# Mutations at the interface of an antibody Fv with a DUF4160 protein

The target was a bacterial DUF4160 domain-containing protein.

Target sequence: MPVLCRFYGIVIRMYFQQAEHNPSHIHALYDEEMAAINIRTGEIIEGHLPPKALAMVREWIGIHRNDLLNIWKTQEFRALSPLE

Starting Fv, with VH and VL each numbered sequentially: VH: DVQLQESGPSLVKPSQTLSLTCSVTGDPNRLFFDSWIRKFPGNRLEYMGFVDFLGGTRYNPSLKSRISITRDTSKNQYYLDLNSVTTEDTATYYCANLDFGYWGQGTLVTVSA VL: DIVLTQSPATLSVTPGNSVSLSCRASQSVGDEVHWYQQKSHESPRLLIKYASELGSGIPSRFSGSGSGTDFTLSINSVETEDFGMYFCQQEMQVPATFGGGTKLEIK

Structure prediction before any mutation:
């Protein structure tokens, strides 16, 4: 599963799209916890993260939303800049 | 903590289907990719495939026509079916989640007439 | 498939000495290499994730380095409980693959 970014102990990954109708999402891993997070809404689809980690991930998604949606659509994976 | 435990037969005859169950206890909500891995005699590890939290599957191409991985989230279990086994399928089978390094204790399955 | 080649196949060491284990990938895997320890009759234990991140509860005498195609697991001052098999594993491409292992044994 390609890693798109790392910051503050958080690892952002994107799973290869299996079906056209699956919600666009990323996986965020932090301190032995993982959540699948909707790229468009920032809401958790499944899993859990600590509140501060979740807030950082949502901020990062907001900065990169268009790039994330393009990577999801094209499946041409590339690294994105970390949260500053 | 999350714990994984394999169960199923230890002996299967050639041409039959090998069926195993992985039971997940502890905090299963954090497992997104439910994997099967096997270790052959001679210490070679082979990743067999996974089923994900959306029910999607991805299999090792070497097993694609013979393998099925399914899950039952209401029971916190997932399953391996490997069809048409031969003696070359003799191995220790592990259920695993590689994202967090969780492995079951492993179960030896011998395929023998 | 991405082939991971581990060397040496067997490494004999006296407790107290330090060792390094090699893993080479047939094509770039970035930093998506993980290291496992497996002792006889036990399940694999995650030591290092993403080339250099120490696994939970793993002693600091273990460390990892590398990126791209060349990766190293280092054990400073080997202890008797460290003897066993060591495997590298990649998740960059499907299927995930494992190296052939290095057996660490007492000299």
């Amino acid at each position: 599963m390609p890693v798109l970014c790392r910051f503050y102990g958080i690892v952002i990954r994107m799973y290869f799209q299996q079906a056209e109708h699956n919600p666009s999402h990323i996986h965020a891993l932090y301190d032995e916890e993982m959540a699948a997070i909707n790229i468009r809404t920032g809401e958790i689809i499944e899993g859990h993260l600590p509140p501060k980690a979740l807030a950082m991930v949502r901020e990062w998604i907001g900065i990169h939303r268009n790039d994330l949606l393009n990577i999801w659509k094209t499946q041409e994976f590339r690294a994105l800049s970390p949260l500053e | 903590d999350v714990q994984l435990q394999e169960s199923g037969p230890s002996l299967v005859k050639p041409s039959q289907t090998l069926s195993l169950t992985c039971s997940v206890t502890g905090d299963p909500n954090r497992l997104f990719f439910d994997s099967w891995i096997r270790k052959f005699p001679g210490n070679r590890l082979e990743y067999m495939g996974f089923v994900d939290f959306l029910g999607g599957t991805r299999y090792n191409p070497s097993l694609k026509s013979r393998i099925s991985i399914t899950r039952d989230t209401s029971k916190n279990q997932y399953y391996l079916d490997l069809n048409s086994v031969t003696t070359e399928d003799t191995a220790t089978y592990y259920c695993a989640n590689l994202d967090f390094g969780y492995w079951g204790q492993g179960t030896l399955v011998t395929v023998s007439a | 498939d991405i082939v991971l080649t581990q060397s040496p196949a067997t490494l004999s060491v006296t407790p107290g000495n330090s060792v390094s284990l090699s893993c080479r990938a047939s094509q770039s895997v970035g930093d998506e290499v993980h290291w496992y320890q497996q002792k006889s009759h036990e399940s694999p234990r995650l030591l290092i994730k993403y080339a250099s991140e120490l696994g939970s509860g793993i002693p600091s005498r273990f460390s990892g380095s590398g990126s791209g195609t060349d990766f190293t697991l280092s054990i400073n001052s080997v202890e008797t409980e460290d003897f066993g098999m060591y495997f590298c594993q990649q998740e960059m491409q499907v299927p995930a693959t494992f190296g052939g292992g290095t057996k660490l044994e007492i000299k």

All structures and outcomes were computed, and none was confirmed by experiment.

## Aromatic contacts and their surroundings

The first mutant combined VH F32→Y with VL M92→W. VH F32 lay against target H27, M34, A35, A36, E46 and G47, whereas VL M92 had no consistent partner. Under these mutations, predicted binding was worse, and the starting design was retained. The mutant could not be placed reliably on the target, leaving the cause unresolved.

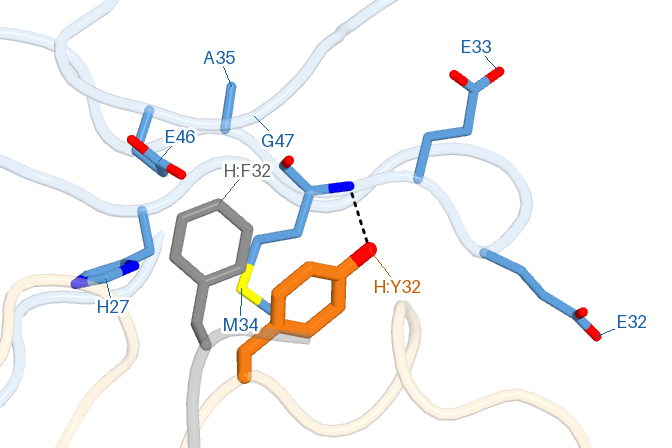
VH F32→Y near target H27, M34, A35 and E46, with the old side chain in gray, the new one in orange and target residues in blue. In every panel, a dashed line is a polar contact in that particular model; the text goes by what most predictions agree on, which may be fewer bonds.

VH F50→G and F53→I removed the rings that touched, respectively, target Y15 and target H25, H27, A36 and E46. With this pair, the modelled association seemed to deteriorate sharply from the start. No dependable binding geometry emerged. Lost aromatic packing was a plausible cause, although neither position was tested alone.

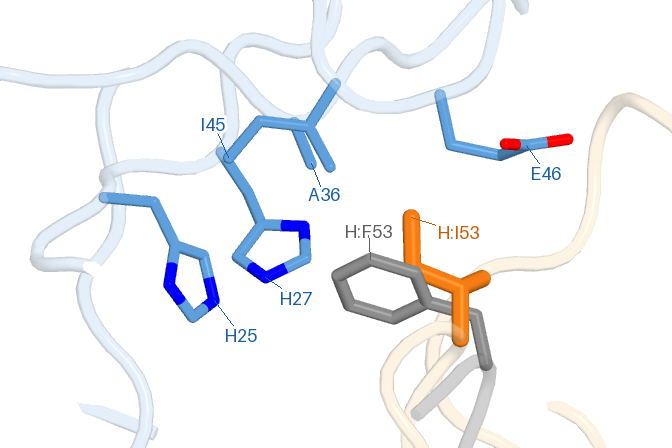
VH F53→I near target H25, H27, A36, I45 and E46.

The next mutant carried VH F33→W and VL Y50→F. VH F33 contacted target M1, Y15 and H27, while VL Y50 rested on target V3, R6 and V11 and hydrogen-bonded to target R13. The prediction was that these mutations weakened binding. The new contacts were uncertain, but either the bulkier indole or the missing hydroxyl could have been responsible.

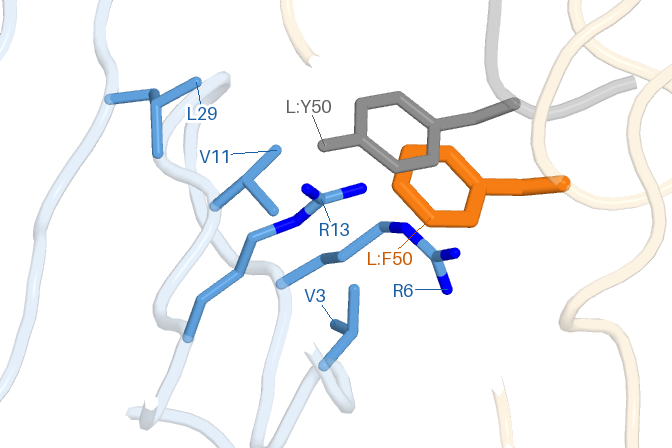
VL Y50→F near target V3, R6, V11 and R13.

VL M92→W was then made alone, replacing a methionine with no persistent target contact. The computed verdict was that binding worsened relative to the start. The complex was too uncertain to show why tryptophan was unfavorable in this background.

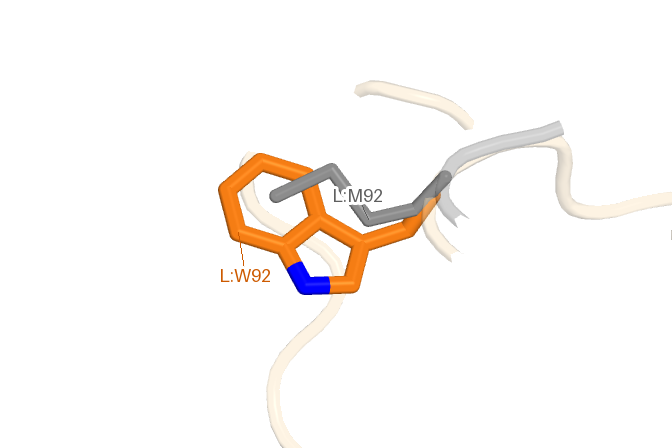
VL M92→W, with no target residue close enough to be drawn.

Another mutant joined VH N29→D, F50→L and F53→M with VL E32→F. VH N29 had no regular partner, and the phenylalanines covered target Y15 and the patch around target H25 and H27. VL E32 touched target V3 and hydrogen-bonded to its backbone. Under this set, binding was predicted to be worse, with no trustworthy placement. Hydrophobic chains may have been poor substitutes for flat rings, and phenylalanine could not supply the glutamate's hydrogen bond.

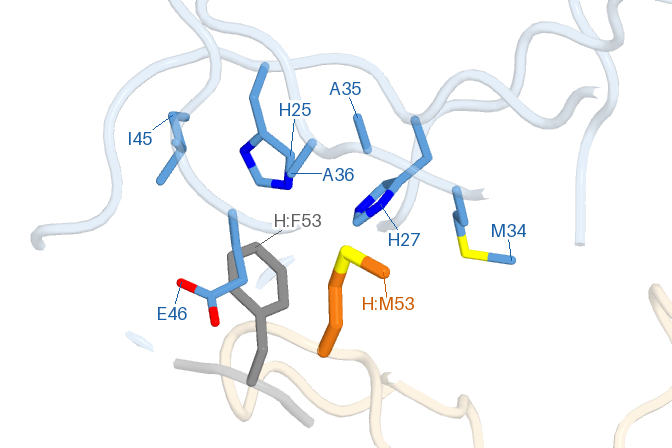
VH F53→M near target H25, H27, A36 and E46.

## CDR-H3, CDR-L3 and the end of CDR-H2

VH T57→V and D99→Y replaced a threonine that grazed target Q18 and an aspartate that formed a salt bridge with target R13 and touched target M34. With both mutations, the modelled association appeared far poorer, and the starting design remained the best so far. No reliable contacts could be read, but removing the charge opposite target R13 was a likely contributor.

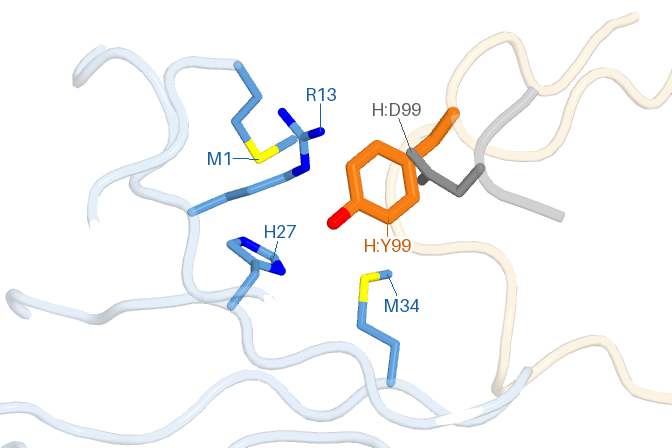
VH D99→Y near target M1, R13, H27 and M34.

VH R58→N and F100→Y were combined with VL E91→D and V94→S. VH R58 skimmed target Y15, F16 and Q18, and VH F100 lay against target L29, E32 and E33. VL E91 made a backbone hydrogen bond with target M1 and a salt bridge with target R13, while VL V94 had no stable contact. The prediction was that this set strengthened binding, and it became the best design so far.

VH N58 hydrogen-bonded to the backbone of target Q17, whereas VH Y100 only brushed target M34. VL D91 lacked the salt bridge but bonded to the backbone of target M1 and touched target Y15 and F16. VL S94 and VH F50 also reached target F16, and VH F50 and D52 met target Q18. The shorter side chains may have let this target loop settle closer, outweighing contacts lost elsewhere, although no single mutation could be credited.

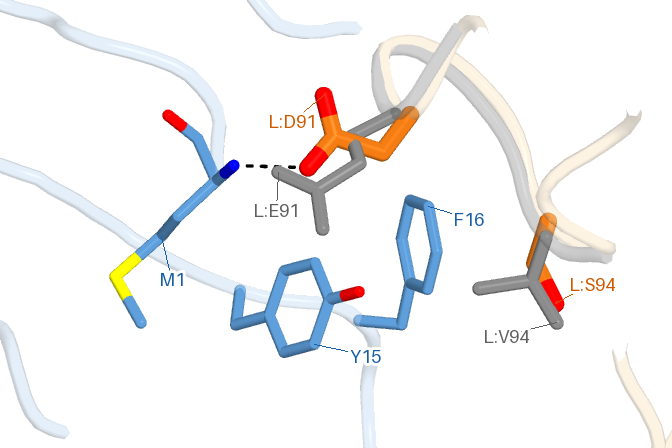
VL E91→D and V94→S near target M1, Y15 and F16, with the earlier binder superimposed on the mutant's pose.

On this background, VH T57→L was paired with VL M92→W. VH T57 now hydrogen-bonded to target A19 and E20, and VL M92 had come to rest on target P2 and F77. The computed verdict was improved binding, and both mutations were carried forward.

VL W92 kept the methionine's partners and added target R78, while VH L57 only grazed target Q17 and Q18. Nearby packing shifted, with VH F32 gaining target Y15 and VH F50 losing it. Because the same tryptophan had been unfavorable in the starting design, it may have helped only once its position faced a surface that the indole could cover. The gain could also have come from VH L57.

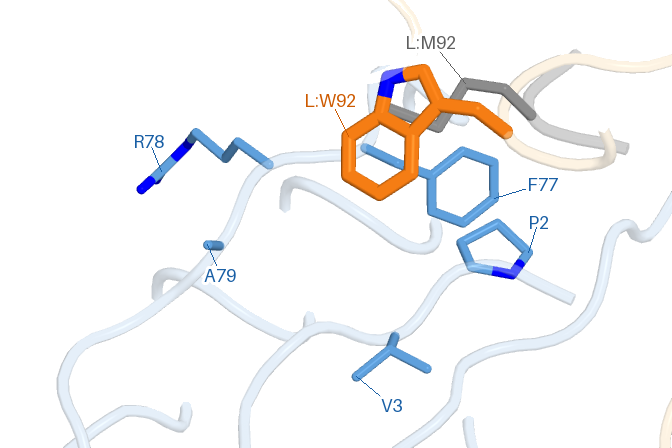
VL M92→W near target P2, F77 and R78.

VH D99→L altered only the aspartate paired with target R13, which by now also touched and hydrogen-bonded to target Y15. Under this mutation, predicted binding was far worse than for the best design so far. No credible arrangement was obtained. Leucine is similar in shape but can make neither polar interaction, so this result, like the earlier one involving tyrosine, suggested a need for the carboxylate.

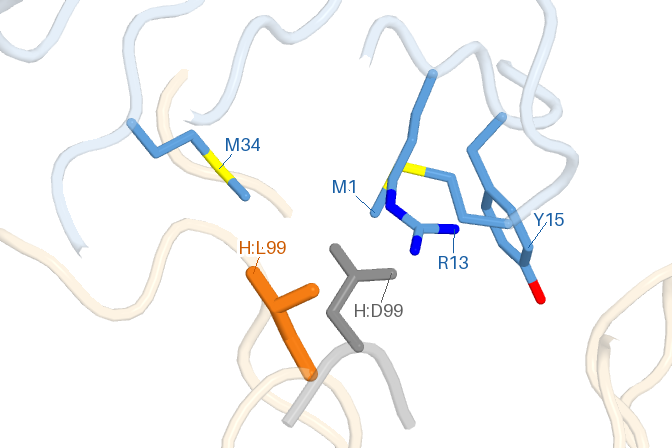
VH D99→L near target M1, R13, Y15 and M34.

## CDR-H1, CDR-H2 and the VL contacts

VH R30→K exchanged a residue that made only marginal contact with target E32. With lysine, the modelled association seemed to hold, and the mutation was not adopted. The contact stayed marginal, as might be expected for a charge-preserving change at the rim.

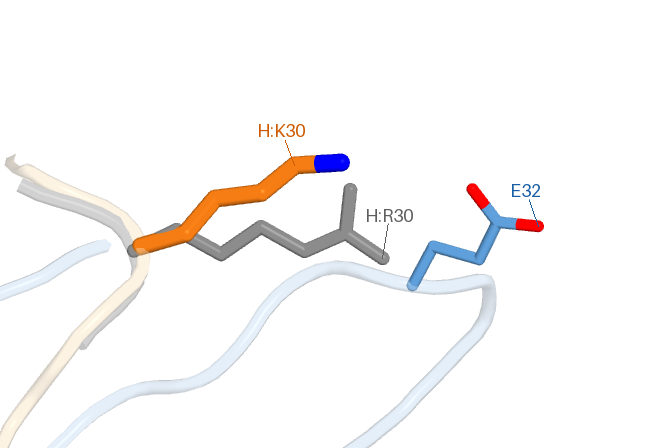
VH R30→K near target E32.

VH D52→Q and L54→I changed an aspartate that brushed target N22 and a leucine resting on target N22 and P23. The prediction was that the pair greatly weakened binding, and it was discarded. VH Q52 hydrogen-bonded to target Q17, H25 and H27, and VH I54 moved onto target H25 and I45. However, VH F53 lost both target histidines, and VH F32 lost target Y15. The new contacts apparently displaced more valuable aromatic packing.

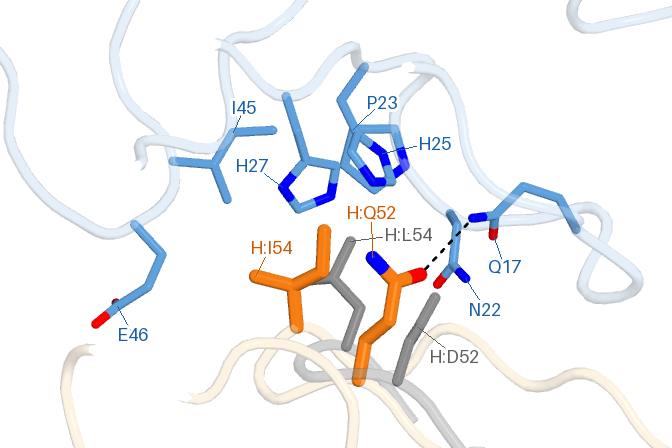
VH D52→Q and L54→I near target Q17, N22, P23, H25, H27 and I45.

VH F33→Y, F53→R and N58→S were tested with VL Y50→E. VH F33 touched target M1 and Y15, VH F53 covered target H25, H27, A36, I45 and E46, and VH N58 met target F16 and Q18. VL Y50 contacted target V3 and hydrogen-bonded to target R13. The computed verdict was poorer binding, so the best design so far stood.

VH Y33 kept its partners, but VH S58 retained only target F16. VH R53 and VL E50 formed salt bridges with target E46 and R6, respectively, giving up the rings' other contacts, while VL D31 lost its bridge to target R6. The new charge pairs probably failed to repay these losses.

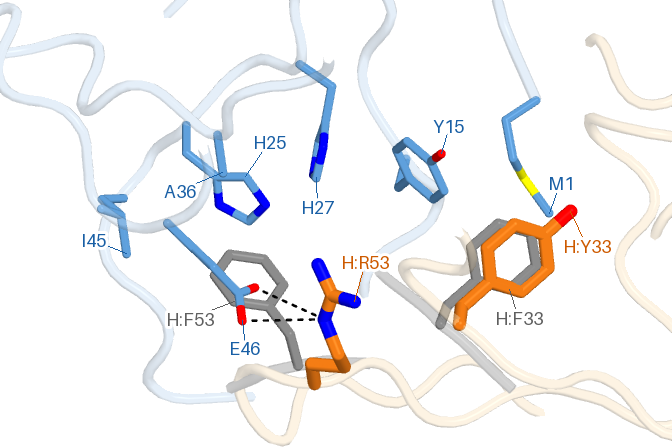
VH F53→R and F33→Y near target M1, Y15, H25, H27 and E46.

VH F53→A and VL D31→N removed the ring over the target's histidine patch and a charge paired with target R6. Under these mutations, predicted binding was much worse, and neither was kept. VH A53 merely grazed target E46, and VL N31 had no lasting partner. VH L54 picked up target H25 and I45, apparently without compensating for the combined loss of packing and salt bridge.

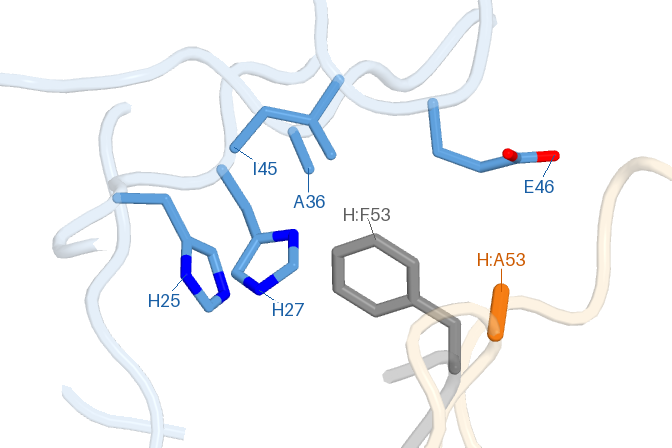
VH F53→A near target H25, H27, A36, I45 and E46.

VH F33→H changed only the ring lying against target M1 and Y15. With histidine, the modelled association seemed to improve, giving a new best design so far. VH H33 left target M1 but both touched and hydrogen-bonded to target Y15. VH F50 regained that tyrosine, while VH N58 lost target Q18. A compact polar ring probably suited this site, since the tyrosine tried earlier had made no such bond.

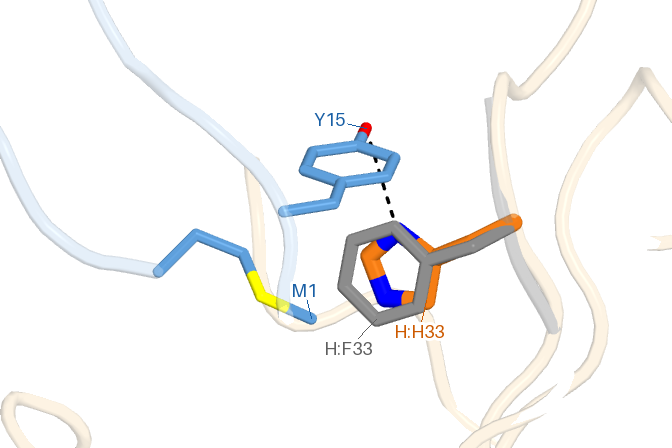
VH F33→H near target M1 and Y15.

VH F32→I and F53→L were combined with VL E53→W and D91→E. The phenylalanines together covered target Y15, H25, H27, M34, A35, A36, I45 and E46. VL E53 formed a salt bridge with target R6, and VL D91 engaged target M1 and F16. The prediction was that binding weakened greatly against the best design so far. The mutant's placement was uncertain, so lost rings, a lost charge and the longer acid all remained possible causes.

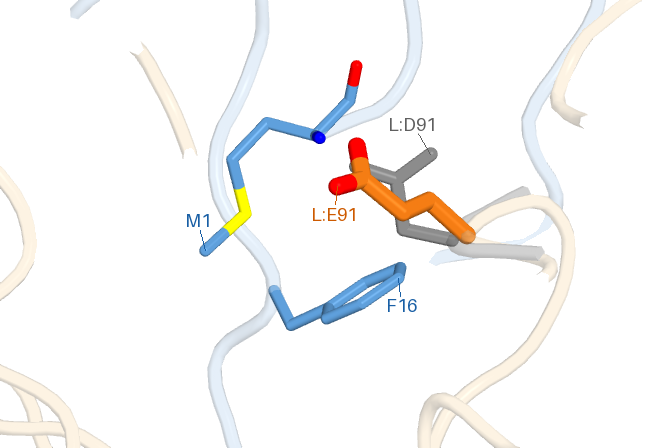
VL D91→E near target M1 and F16, with the mutant superimposed on the earlier design's pose.

## The whole interface

The best design overall carried VH F33→H, T57→L, R58→N and F100→Y, together with VL E91→D, M92→W and V94→S. It was predicted to bind far better than the start, and its interface was modelled with confidence.

Final Fv: VH: DVQLQESGPSLVKPSQTLSLTCSVTGDPNRLFHDSWIRKFPGNRLEYMGFVDFLGGLNYNPSLKSRISITRDTSKNQYYLDLNSVTTEDTATYYCANLDYGYWGQGTLVTVSA VL: DIVLTQSPATLSVTPGNSVSLSCRASQSVGDEVHWYQQKSHESPRLLIKYASELGSGIPSRFSGSGSGTDFTLSINSVETEDFGMYFCQQDWQSPATFGGGTKLEIK

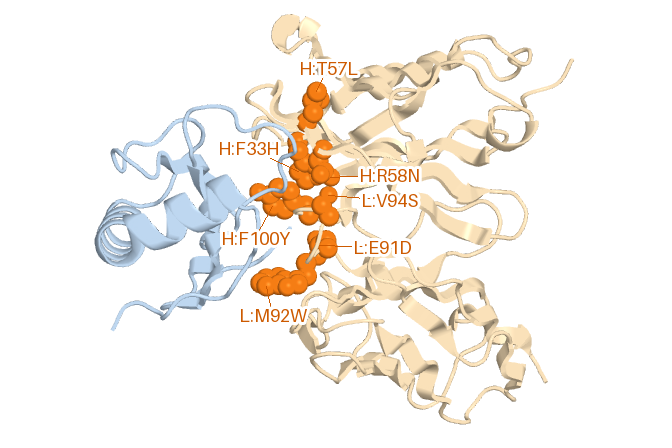
The final complex, with the target in pale blue, the binder in pale orange and side chains that differ from the start as orange spheres.

The predictions favored phenylalanines at VH 32 and 53 over the surface around target H27 and A36, and another at VH 50 against target M1, Y15 and F16, although these positions were changed only in combinations. Single mutations gave firmer support to aspartate at VH 99, linking target R13 and Y15, and to histidine at VH 33, bonded to target Y15.

The favored design also placed acids at VL 31 and 53 against target R6, glutamate at VL 32 by the backbone of target V3, and tyrosine at VL 50 by target R13. Short polar residues at VH 58, VL 91 and VL 94 surrounded target F16. Tryptophan at VL 92 was accepted only in a background where it reached target P2, F77 and R78.

The predictions argued against neutralizing the acids facing the target's arginines, shrinking the rings at VH 32, 50 and 53, or gaining hydrogen bonds and salt bridges at the expense of broad aromatic packing.